# Editing an antibody Fv against an Xcc1710-like domain

The site on this Xcc1710-like domain-containing protein from Betaproteobacteria posed a mixed chemical problem. Nonpolar side chains from a loop and a helix lay among exposed backbone groups and charged residues, so a binder had to cover the greasy surface while finding partners for any polar groups it buried.

Target sequence: MKLHLHDASGQNAITGHGPGYIQINGARMSQPLIVTPDTLISPWAAPAFEALRFADFSELLALKPALVVFGSGATFAFPATPILAAFSQARIGFDVMDTAAACRTYNVLMSEGRNVAAALYV

Starting Fv: VH: EVQLVESGGGLVQPGGSLRLSCAASGFTFSDYVMNWVRQAPGKGLEWVGQIYFGISSSTTHYAESVKGRFTISRDDSKNSLYLQMNSLKTEDTAVYYCARLPRDDLTSLDYWGQGTTVTVSS VL: DIVMTQTPLSLSVTPGQPASISCKSSQSLLDEPDLSFLNWVLQKPGQSPQRLIYEASKRASGVPDRFSGSGSGTDFTLKISRVEAEDVGVYYCMQSYRGFTFGQGTKLEIK

Predicted starting complex, target first:
């Protein structure tokens, strides 16, 4: 009997979120971050949203996600088209929403065993 | 030959619902970002929203005027794009076009359908 | 939101004469030095819109060379060197840098 099939994943879960913070496994984070079920990158050295470029996703791309959930912050905002185009050309899913929605979506996808990364502004 | 054919338009009362379809042919539909654009009578063009492809086929973006009321979906096995319109308003009266975003440049809408007319009136 | 402003909103042109339409964006549409996310779309009477110019200056397939686009950043121009009867319709500029936004349109008519 393999006990770790029951709870062995130890997956990163977004356990809370609110104005100015995201809580991963009970720890509050206040800076942009990248999270996958297996890896947490906090802080994500992302520029201000308006200056975000595809090159800023290099750490996320190294994790080889099949799907990215992108949280634009407190309110929904479109990333620049070159970012969307680059993810499309790489055939990596790239879902854009506000950060609250991104947190909920990440948790659902993570619990379904999906190869997901979340890139979140706070 | 690329073809986009919209259907499902008609007369509906305010507060009602309507579902539009766009049948695509002449290209690999599952590789393309698809868009909805509308035109109210005697008015200019207004972007409604878009849906991405691949594992992110649920990735959608909406104009503020329709957010929360309209839902874009796709069925790649049927080469079909859909627009579910709920809580319709008289301001939603328009011709609705589906349009394709080309893979290589991702900067423009290269093919447009013939349009289908939605009239929201008491 | 990026706002697109076209001038003029209406043109009446004698056949064979040039036409010029201006489009200004509220934000720069430039990515890298040479790529502008500005497009021109033509809707002829009773027809669906069709792509005319993309990346500010590239003509779509089948578009005659009397159509030219220019500009970068925030200021863009569509020129028709010699207007023909088949050019009547409404011309829209469209930004595709952050979402999609159309200008108000410019109606071109023949005198």
């Amino acid at each position: 009997m393999k006990l770790h099939l029951h709870d062995a994943s130890g997956q990163n879960a977004i356990t809370g979120h609110g104005p100015g913070y995201i809580q991963i496994n009970g720890a509050r984070m206040s800076q942009p971050l990248i999270v996958t079920p297996d890896t947490l990158i906090s802080p994500w050295a992302a520029p201000a949203f308006e200056a975000l470029r595809f090159a800023d996703f290099s750490e996320l791309l190294a994790l080889k996600p099949a799907l990215v959930v992108f949280g634009s912050g407190a309110t929904f905002a479109f990333p620049a088209t070159p970012i969307l185009a680059a993810f499309s050309q790489a055939r990596i899913g790239f879902d854009v929403m506000d950060t609250a929605a991104a947190c909920r979506t990440y948790n659902v996808l993570m619990s379904e065993g999906r190869n997901v990364a979340a890139a979140l502004y706070v | 030959e690329v073809q986009l054919v919209e259907s499902g338009g008609g007369l509906v009362q305010p507060g009602g619902s309507l579902r539009l379809s766009c049948a695509a042919s002449g290209f690999t539909f599952s590789d393309y970002v698809m868009n909805w654009v509308r035109q109210a009578p005697g008015k200019g063009l207004e972007w409604v929203g878009q849906i991405y492809f691949g594992i992110s086929s649920s990735t959608t973006h909406y104009a503020e005027s329709v957010k929360g009321r309209f839902t874009i979906s796709r069925d790649d096995s049927k080469n079909s794009l859909y627009l579910q319109m709920n809580s319709l308003k008289t301001e939603d009266t328009a011709v609705y076009y589906c349009a394709r975003l080309p893979r290589d440049d991702l900067t423009s809408l290269d093919y447009w359908g013939q349009g289908t007319t939605v009239t929201v009136s008491s | 939101d990026i706002v697109m402003t076209q001038t003029p909103l209406s043109l009446s042109v004698t056949p064979g004469q040039p036409a010029s339409i201006s489009c200004k964006s509220s934000q720069s549409l430039l990515d890298e030095p040479d790529l502008s996310f500005l497009n021109w779309v033509l809707q002829k009477p009773g027809q669906s819109p069709q792509r005319l110019i993309y990346e500010a200056s590239k003509r779509a397939s089948g578009v005659p060379d009397r159509f030219s686009g220019s500009g970068s950043g925030t200021d863009f121009t569509l020129k028709i060197s010699r207007v023909e009867a088949e050019d009547v319709g409404v011309y829209y500029c469209m930004q595709s840098y952050r979402g999609f936004t159309f200008g108000q349109g410019t109606k071109l008519e023949i005198k």

HC and LC denote the binder's heavy and light chains, each numbered sequentially. All structures and binding effects were computational predictions, with no experimental measurements behind them.

## LC Arg98Ala

With LC Arg98Ala, the modelled interface deteriorated sharply from the starting design. This CDR-L3 arginine had hydrogen-bonded to the backbone of target Glu50 and Phe78 and rested against target Ala80. The variant could not be placed confidently, plausibly because a methyl group offers neither the reach nor the surface of arginine.

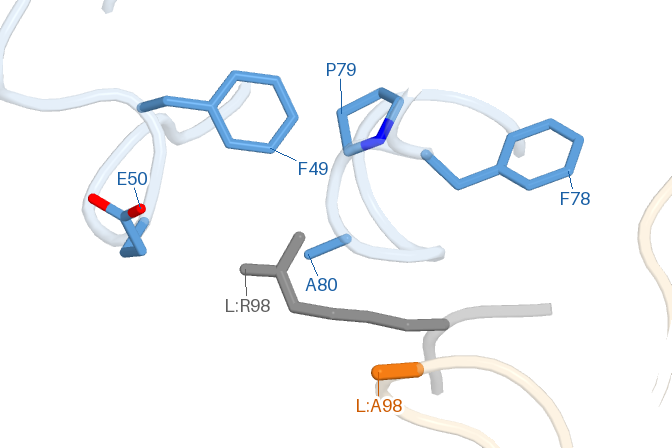
LC Arg98Ala, with the old side chain in gray, the new one in orange and target residues, including Glu50, Phe78 and Ala80, in blue. Throughout, dashed lines are the polar contacts of just the one model drawn; the text counts only contacts that most of the models share.

## HC Tyr52Val/Phe53Leu and LC Gly99Ile

The variant carrying HC Tyr52Val/Phe53Leu and LC Gly99Ile was predicted to bind worse than the start. In CDR-H2, Tyr52 had lain against target Leu84 and Phe53 had grazed target Ser88, while LC Gly99 just reached target Phe78. No reliable pose emerged. Either lost aromatic surface or added bulk in CDR-L3 could have been responsible.

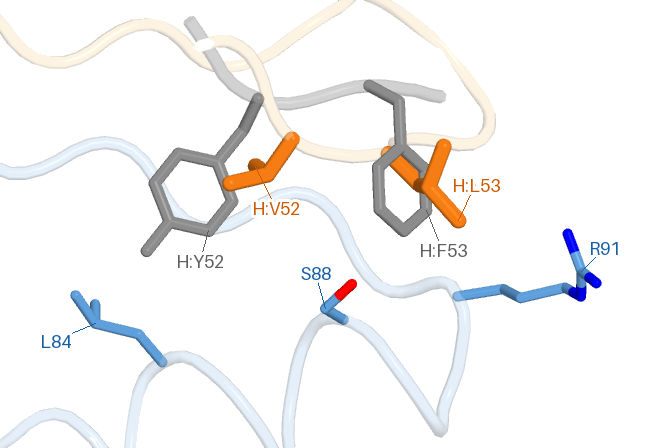
HC Tyr52Val/Phe53Leu beside target Leu84, Ser88 and Arg91.

## LC Asp31Glu/Arg98Gly/Gly99Pro

LC Asp31Glu/Arg98Gly/Gly99Pro made predicted binding much worse. LC Asp31, in CDR-L1, had touched target Pro82, but the variant's pose was too uncertain to assign new contacts. Removing the arginine was a likely cost, and a glycine followed by proline may also have reshaped CDR-L3.

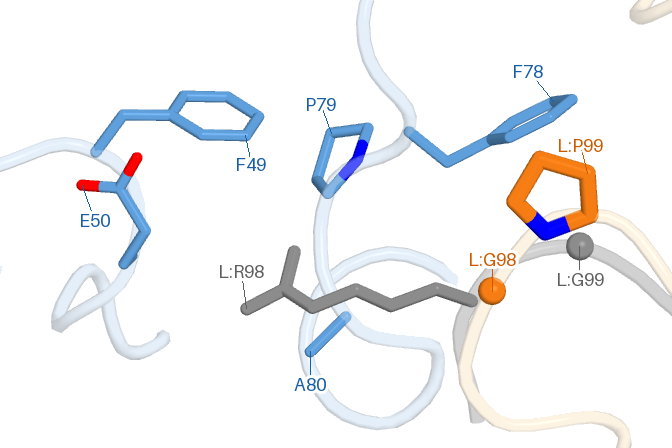
LC Arg98Gly/Gly99Pro laid onto the earlier pose, near target Glu50, Phe78 and Ala80.

## LC Arg98Tyr

LC Arg98Tyr left predicted binding about the same, and the start remained the best design so far. The hydrogen bonds to the target backbone disappeared, while the ring lay against target Pro79 and Ala80. Packing by a broad, flat side chain apparently compensated for them.

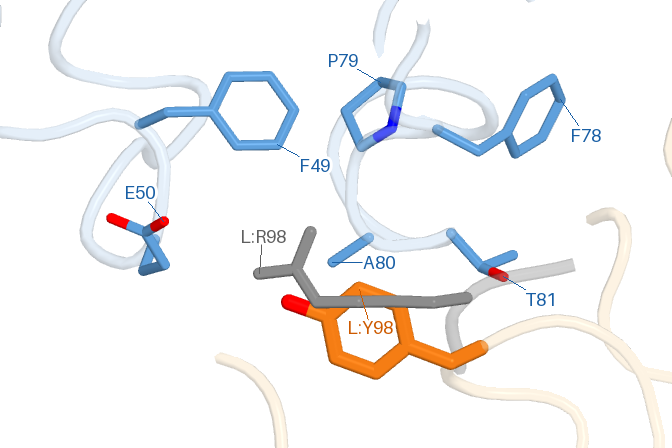
LC Arg98Tyr with target Glu50, Pro79 and Ala80.

## LC Arg98Phe

The LC Arg98Phe variant was predicted to bind about as well as the start and was not kept. Its ring also met target Pro79 and Ala80, suggesting that the tyrosine hydroxyl had mattered little. In CDR-H3, HC Arg103 gained a backbone hydrogen bond with target Ser88 and HC Asp104 a salt bridge with target Arg91, without a net benefit.

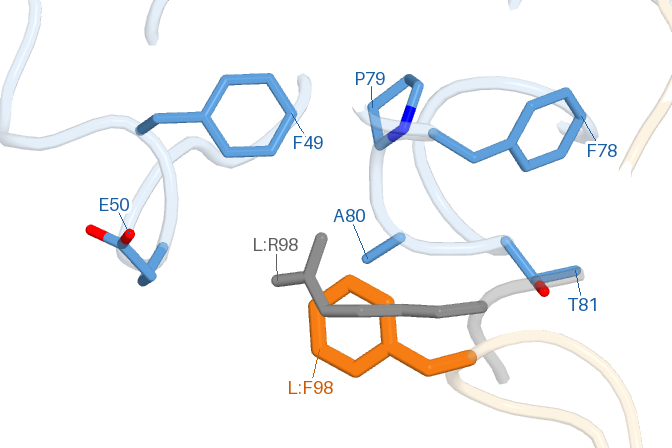
LC Arg98Phe with target Phe78, Pro79 and Ala80.

## HC Asp31Glu/Tyr52Val and LC Arg98Ile

Combining HC Asp31Glu/Tyr52Val with LC Arg98Ile caused a large deterioration of the modelled interface, leaving no dependable pose. HC Asp31, in CDR-H1, had made no steady contact. The likelier causes were losing the tyrosine ring from target Leu84 and replacing the arginine with a short, branched side chain.

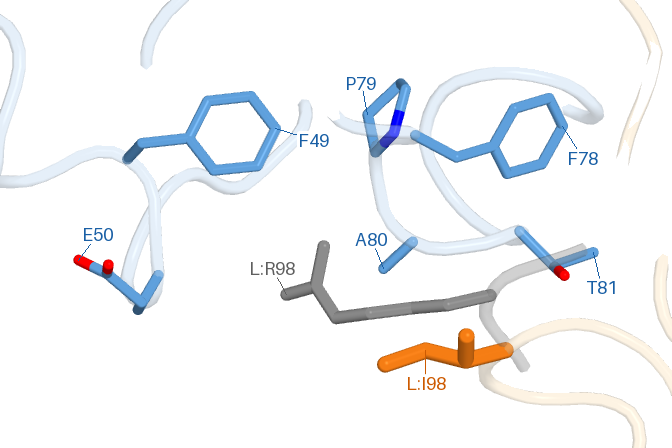
LC Arg98Ile near target Glu50, Phe78 and Ala80.

## LC Arg98Asn

LC Arg98Asn was predicted to bind far worse, and its placement was uncertain. Asparagine can donate hydrogen bonds, but it was probably too short to span the backbone of target Glu50 and Phe78, and too small to pack as the rings had.

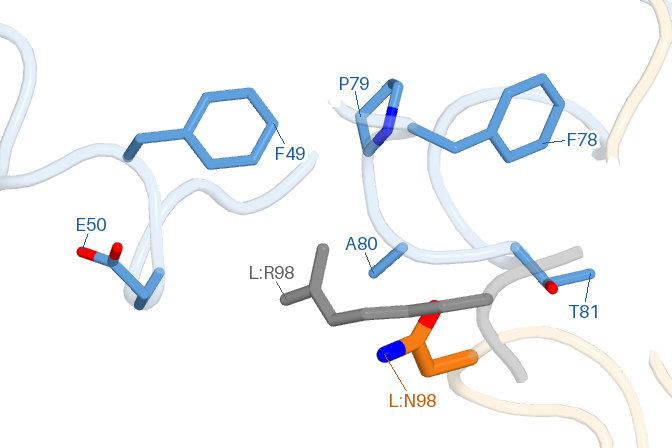
LC Arg98Asn beside target Glu50, Phe78 and Pro79.

## LC Glu32Gly/Tyr97Leu/Gly99Asp

After LC Glu32Gly/Tyr97Leu/Gly99Asp, the modelled interface deteriorated severely. LC Glu32 had formed a salt bridge with target Arg53. LC Tyr97, in CDR-L3, had covered target Ala80 and Pro82 and made backbone hydrogen bonds with target Thr81. With three edits and no trustworthy pose, the lost charge pair, the lost ring and the new charge near target Phe78 could not be weighed separately.

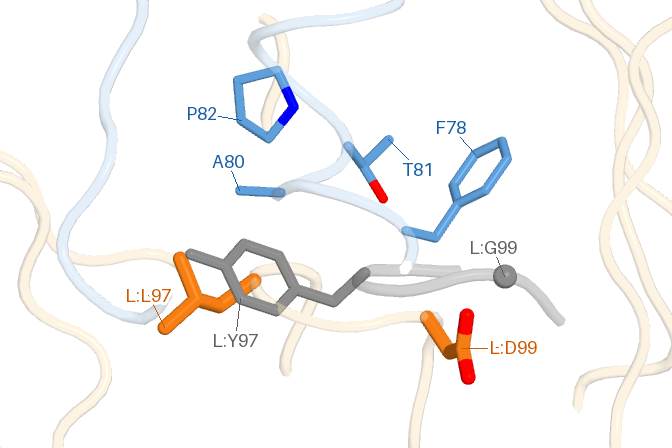
LC Tyr97Leu/Gly99Asp with target Phe78, Ala80, Thr81 and Pro82.

## LC Gly99Met

LC Gly99Met worsened predicted binding. Glycine had only brushed target Phe78, and the methionine variant found no clear binding arrangement. The loop may have lacked room for a long side chain, or relied on glycine's backbone freedom.

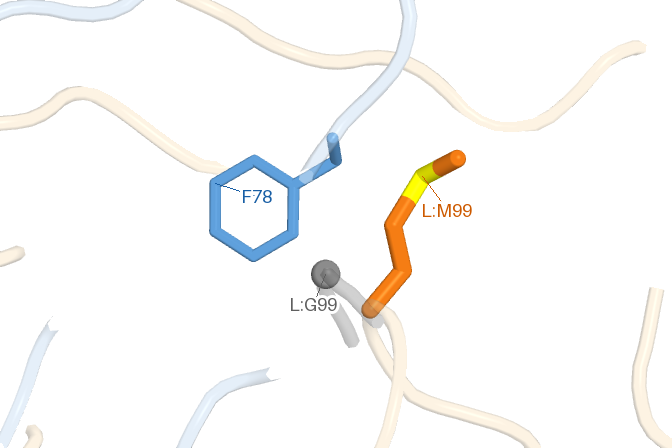
LC Gly99Met beside target Phe78.

## HC Thr59Glu

With HC Thr59Glu, predicted binding was essentially unchanged, so the edit was dropped. This CDR-H2 threonine had touched and hydrogen-bonded to target Asp95, whereas glutamate made no lasting contact. The original hydrogen bond therefore seemed to contribute little.

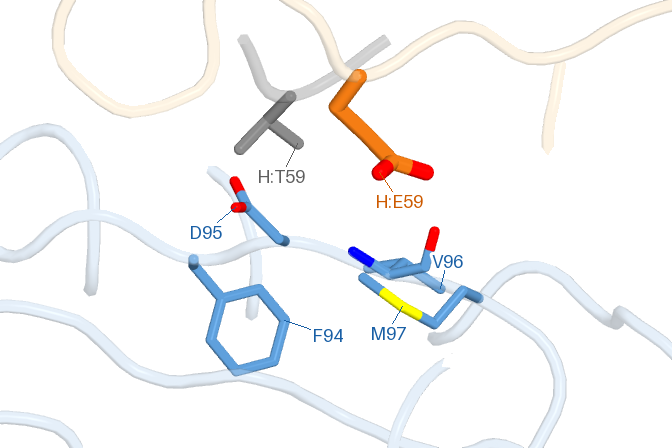
HC Thr59Glu near target Phe94, Asp95 and Val96.

## LC Arg98Lys

The LC Arg98Lys variant was predicted to bind much worse and could not be positioned reliably. Lysine kept the charge but lacked the flat guanidinium group, which can donate hydrogen bonds in several directions. Since neutral aromatic rings had been tolerated, a large side chain with a planar end appeared to matter more than charge.

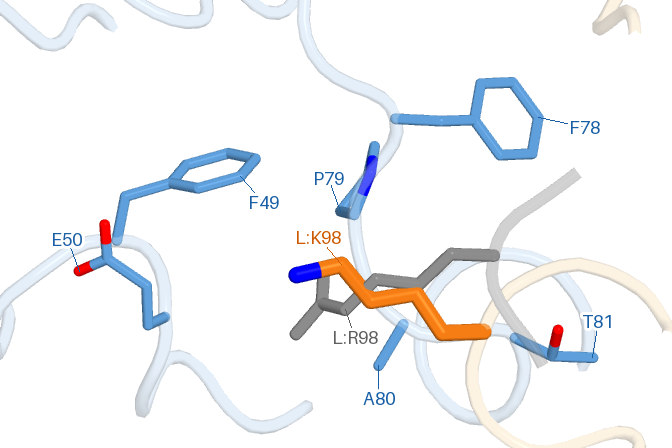
LC Arg98Lys with target Glu50, Phe78 and Ala80.

## HC Tyr52Phe and LC Tyr97His/Arg98Lys

HC Tyr52Phe with LC Tyr97His/Arg98Lys produced a steep deterioration of the modelled interface and no convincing pose. The lysine alone had done comparable damage, so little could be learned about the rings that had faced target Leu84, Ala80 and Pro82.

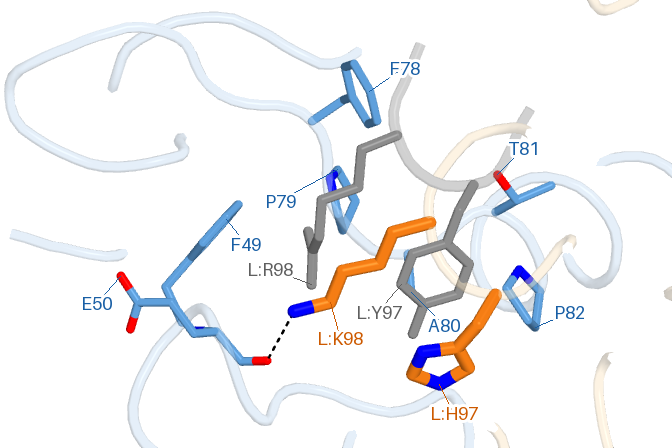
LC Tyr97His/Arg98Lys near target Glu50, Phe78, Thr81 and Pro82.

## HC Ser56Met/Ser58Lys and LC Tyr97Asn

For HC Ser56Met/Ser58Lys with LC Tyr97Asn, predicted binding was far worse. In CDR-H2, Ser56 had lightly touched target Leu67 and Asp95, and Ser58 had no regular partner. The new contacts were unresolved. A polar amide may have suited target Ala80 and Pro82 poorly, though the bulkier HC residues could also have interfered.

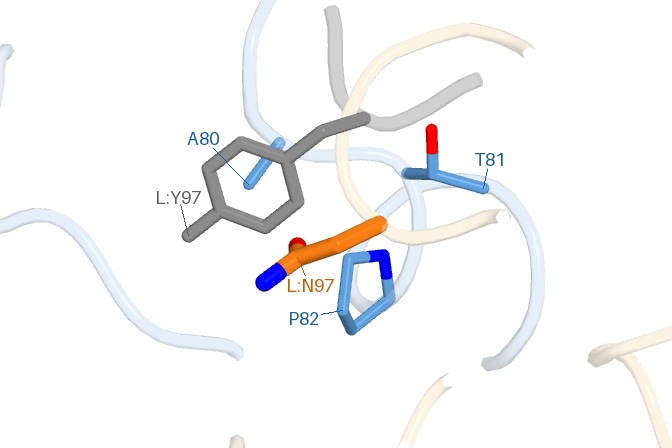
LC Tyr97Asn beside target Ala80, Thr81 and Pro82.

## LC Tyr97Ile

With LC Tyr97Ile, the modelled interface improved, and this variant became the best design so far. Isoleucine kept the contact with target Ala80 and the backbone-to-backbone hydrogen bond with target Thr81, but gave up target Pro82 and a second bond to Thr81.

The pose shifted. HC Tyr52 reached target Ala85, while HC Phe53 gained a backbone hydrogen bond with target Ser88 and packing against target Gln89. HC Arg103 no longer sat near the like charge of target Arg91. Meanwhile, LC Asp31 left target Pro82 and LC Phe37 left target Thr81. The compact, β-branched side chain may have let the heavy chain settle better on the helix. Leucine, histidine and asparagine had been tried here only alongside other edits, preventing a clean comparison.

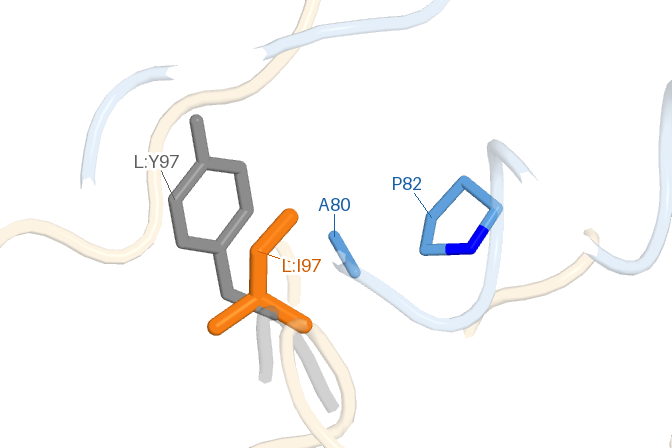
LC Tyr97Ile near target Ala80 and Pro82, with the old binder laid onto the new pose.

## HC Ser57Arg and LC Asp31Tyr/Glu32Asp

Adding HC Ser57Arg and LC Asp31Tyr/Glu32Asp gave a variant predicted to bind better than LC Tyr97Ile alone, and all three edits were carried forward. HC Ser57, in CDR-H2, had lacked a steady partner, whereas arginine formed a salt bridge with target Asp95.

In the shifted pose, LC Asp31 had paired with target Arg53. Tyrosine traded that salt bridge for packing against target Arg53, Ala80 and Pro82, plus a hydrogen bond to the backbone of target Phe54. A ring with a polar tip plausibly suited this mixed surface. LC Asp32, like the glutamate before it, only skimmed target Arg53. No edit's share of the gain was isolated.

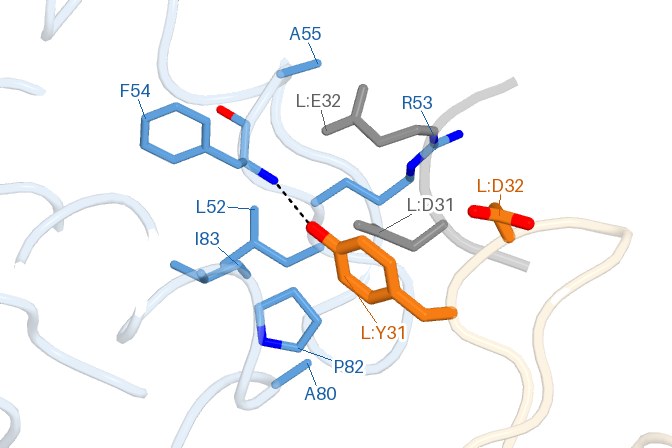
LC Asp31Tyr/Glu32Asp with target Arg53, Phe54, Ala80 and Pro82.

## HC Ser56Leu/Ser58Tyr/Leu109Phe

With HC Ser56Leu/Ser58Tyr/Leu109Phe, the modelled interface deteriorated relative to the best design so far. HC Leu56 gained a contact with target Ser88, while HC positions 58 and 109, the latter in CDR-H3, still had no steady partner.

The binder moved, bringing HC Trp47 onto target Phe78 and HC Arg57 onto target Leu67, but also near the positive target Arg114. HC Tyr52 lost target Ala85, and HC Phe53 lost its bond to target Ser88 and its packing against Gln89. Repulsion and the poorer helix fit probably outweighed the new contacts.

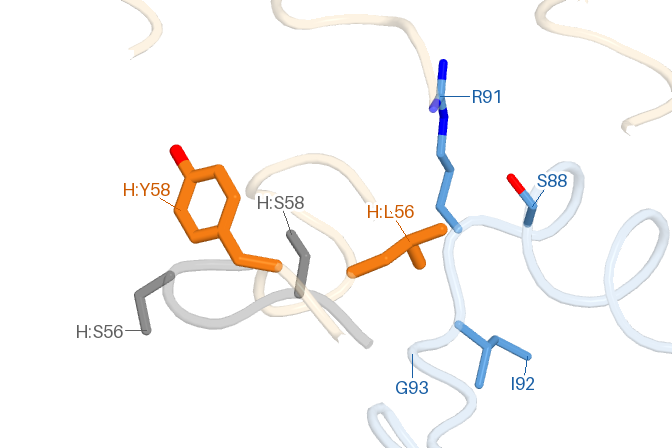
HC Ser56Leu/Ser58Tyr near target Ser88 and Arg91, with the old binder laid onto the new pose.

## HC Phe53His/Ser56Leu and LC Phe37Tyr

The variant with HC Phe53His/Ser56Leu and LC Phe37Tyr was predicted to bind far worse than the best design so far. HC His53 kept only a faint touch on target Ser88, losing the hydrogen bond and the contact with target Gln89. HC Leu56 met target Leu67, Asp95 and Leu109, and LC Tyr37, in CDR-L1, retained target Pro82.

As the pose changed, HC Arg103 again approached target Arg91, and HC Ile55 lost contact with that residue. LC Arg98 gained packing against target Ala80 but lost its bond to the backbone of target Phe78. Both variants containing HC Leu56 shifted, which cast suspicion on it without isolating it.

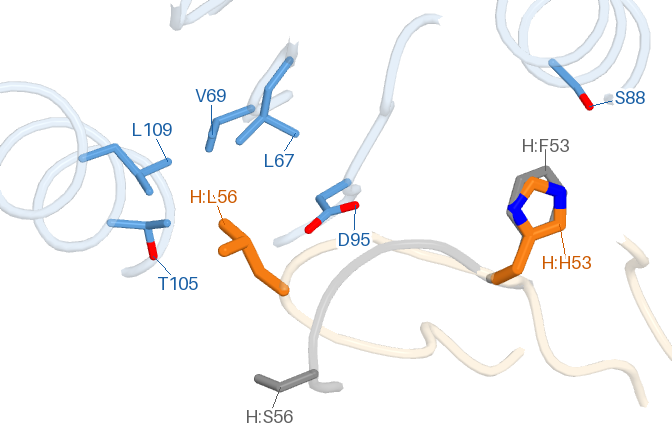
HC Phe53His/Ser56Leu near target Leu67, Ser88, Asp95 and Leu109, with the old binder laid onto the new pose.

## The resulting design and what the predictions favored

The overall best design carried HC Ser57Arg and LC Asp31Tyr/Glu32Asp/Tyr97Ile. It was predicted to bind far better than the start, with moderate confidence in its modelled interface.

Final Fv: VH: EVQLVESGGGLVQPGGSLRLSCAASGFTFSDYVMNWVRQAPGKGLEWVGQIYFGISRSTTHYAESVKGRFTISRDDSKNSLYLQMNSLKTEDTAVYYCARLPRDDLTSLDYWGQGTTVTVSS VL: DIVMTQTPLSLSVTPGQPASISCKSSQSLLYDPDLSFLNWVLQKPGQSPQRLIYEASKRASGVPDRFSGSGSGTDFTLKISRVEAEDVGVYYCMQSIRGFTFGQGTKLEIK

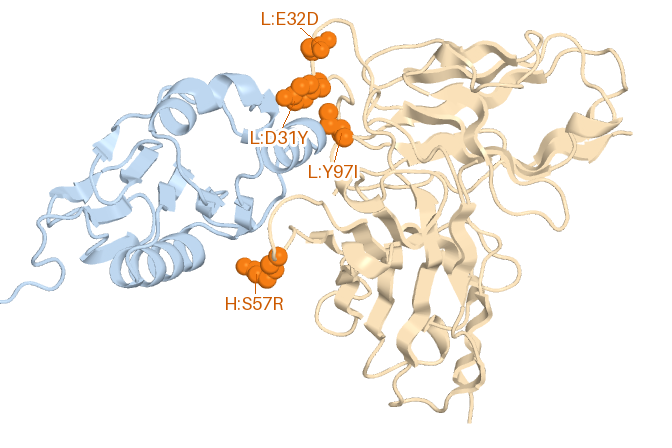
The whole final complex, with the target in pale blue, the binder in pale orange and side chains that differ from the start as orange spheres.

The predictions favored a light chain that engaged the target's backbone, with LC Ser96 and Ile97 bonding to target Thr81 and LC Arg98 to target Glu50 and Phe78. LC position 98 needed a large, planar group, either arginine or an aromatic ring, and position 97 did better with isoleucine than tyrosine. LC Tyr31 and Phe37 covered target Pro82.

On the heavy chain, the favored arrangement kept aromatic Tyr52 and Phe53, along with Leu106, against the target helix from Pro82 to Gln89. Complementary charges completed it, pairing HC Asp31 with target Arg91 and HC Arg57 with target Asp95, although HC Arg57 and LC Tyr31 were supported only as part of a joint change.

The predictions argued against alanine, asparagine or lysine at LC position 98 and against replacing LC Gly99. More tentatively, they disfavored bulk at HC position 56 and poses that brought like charges together or gave up contacts with the helix.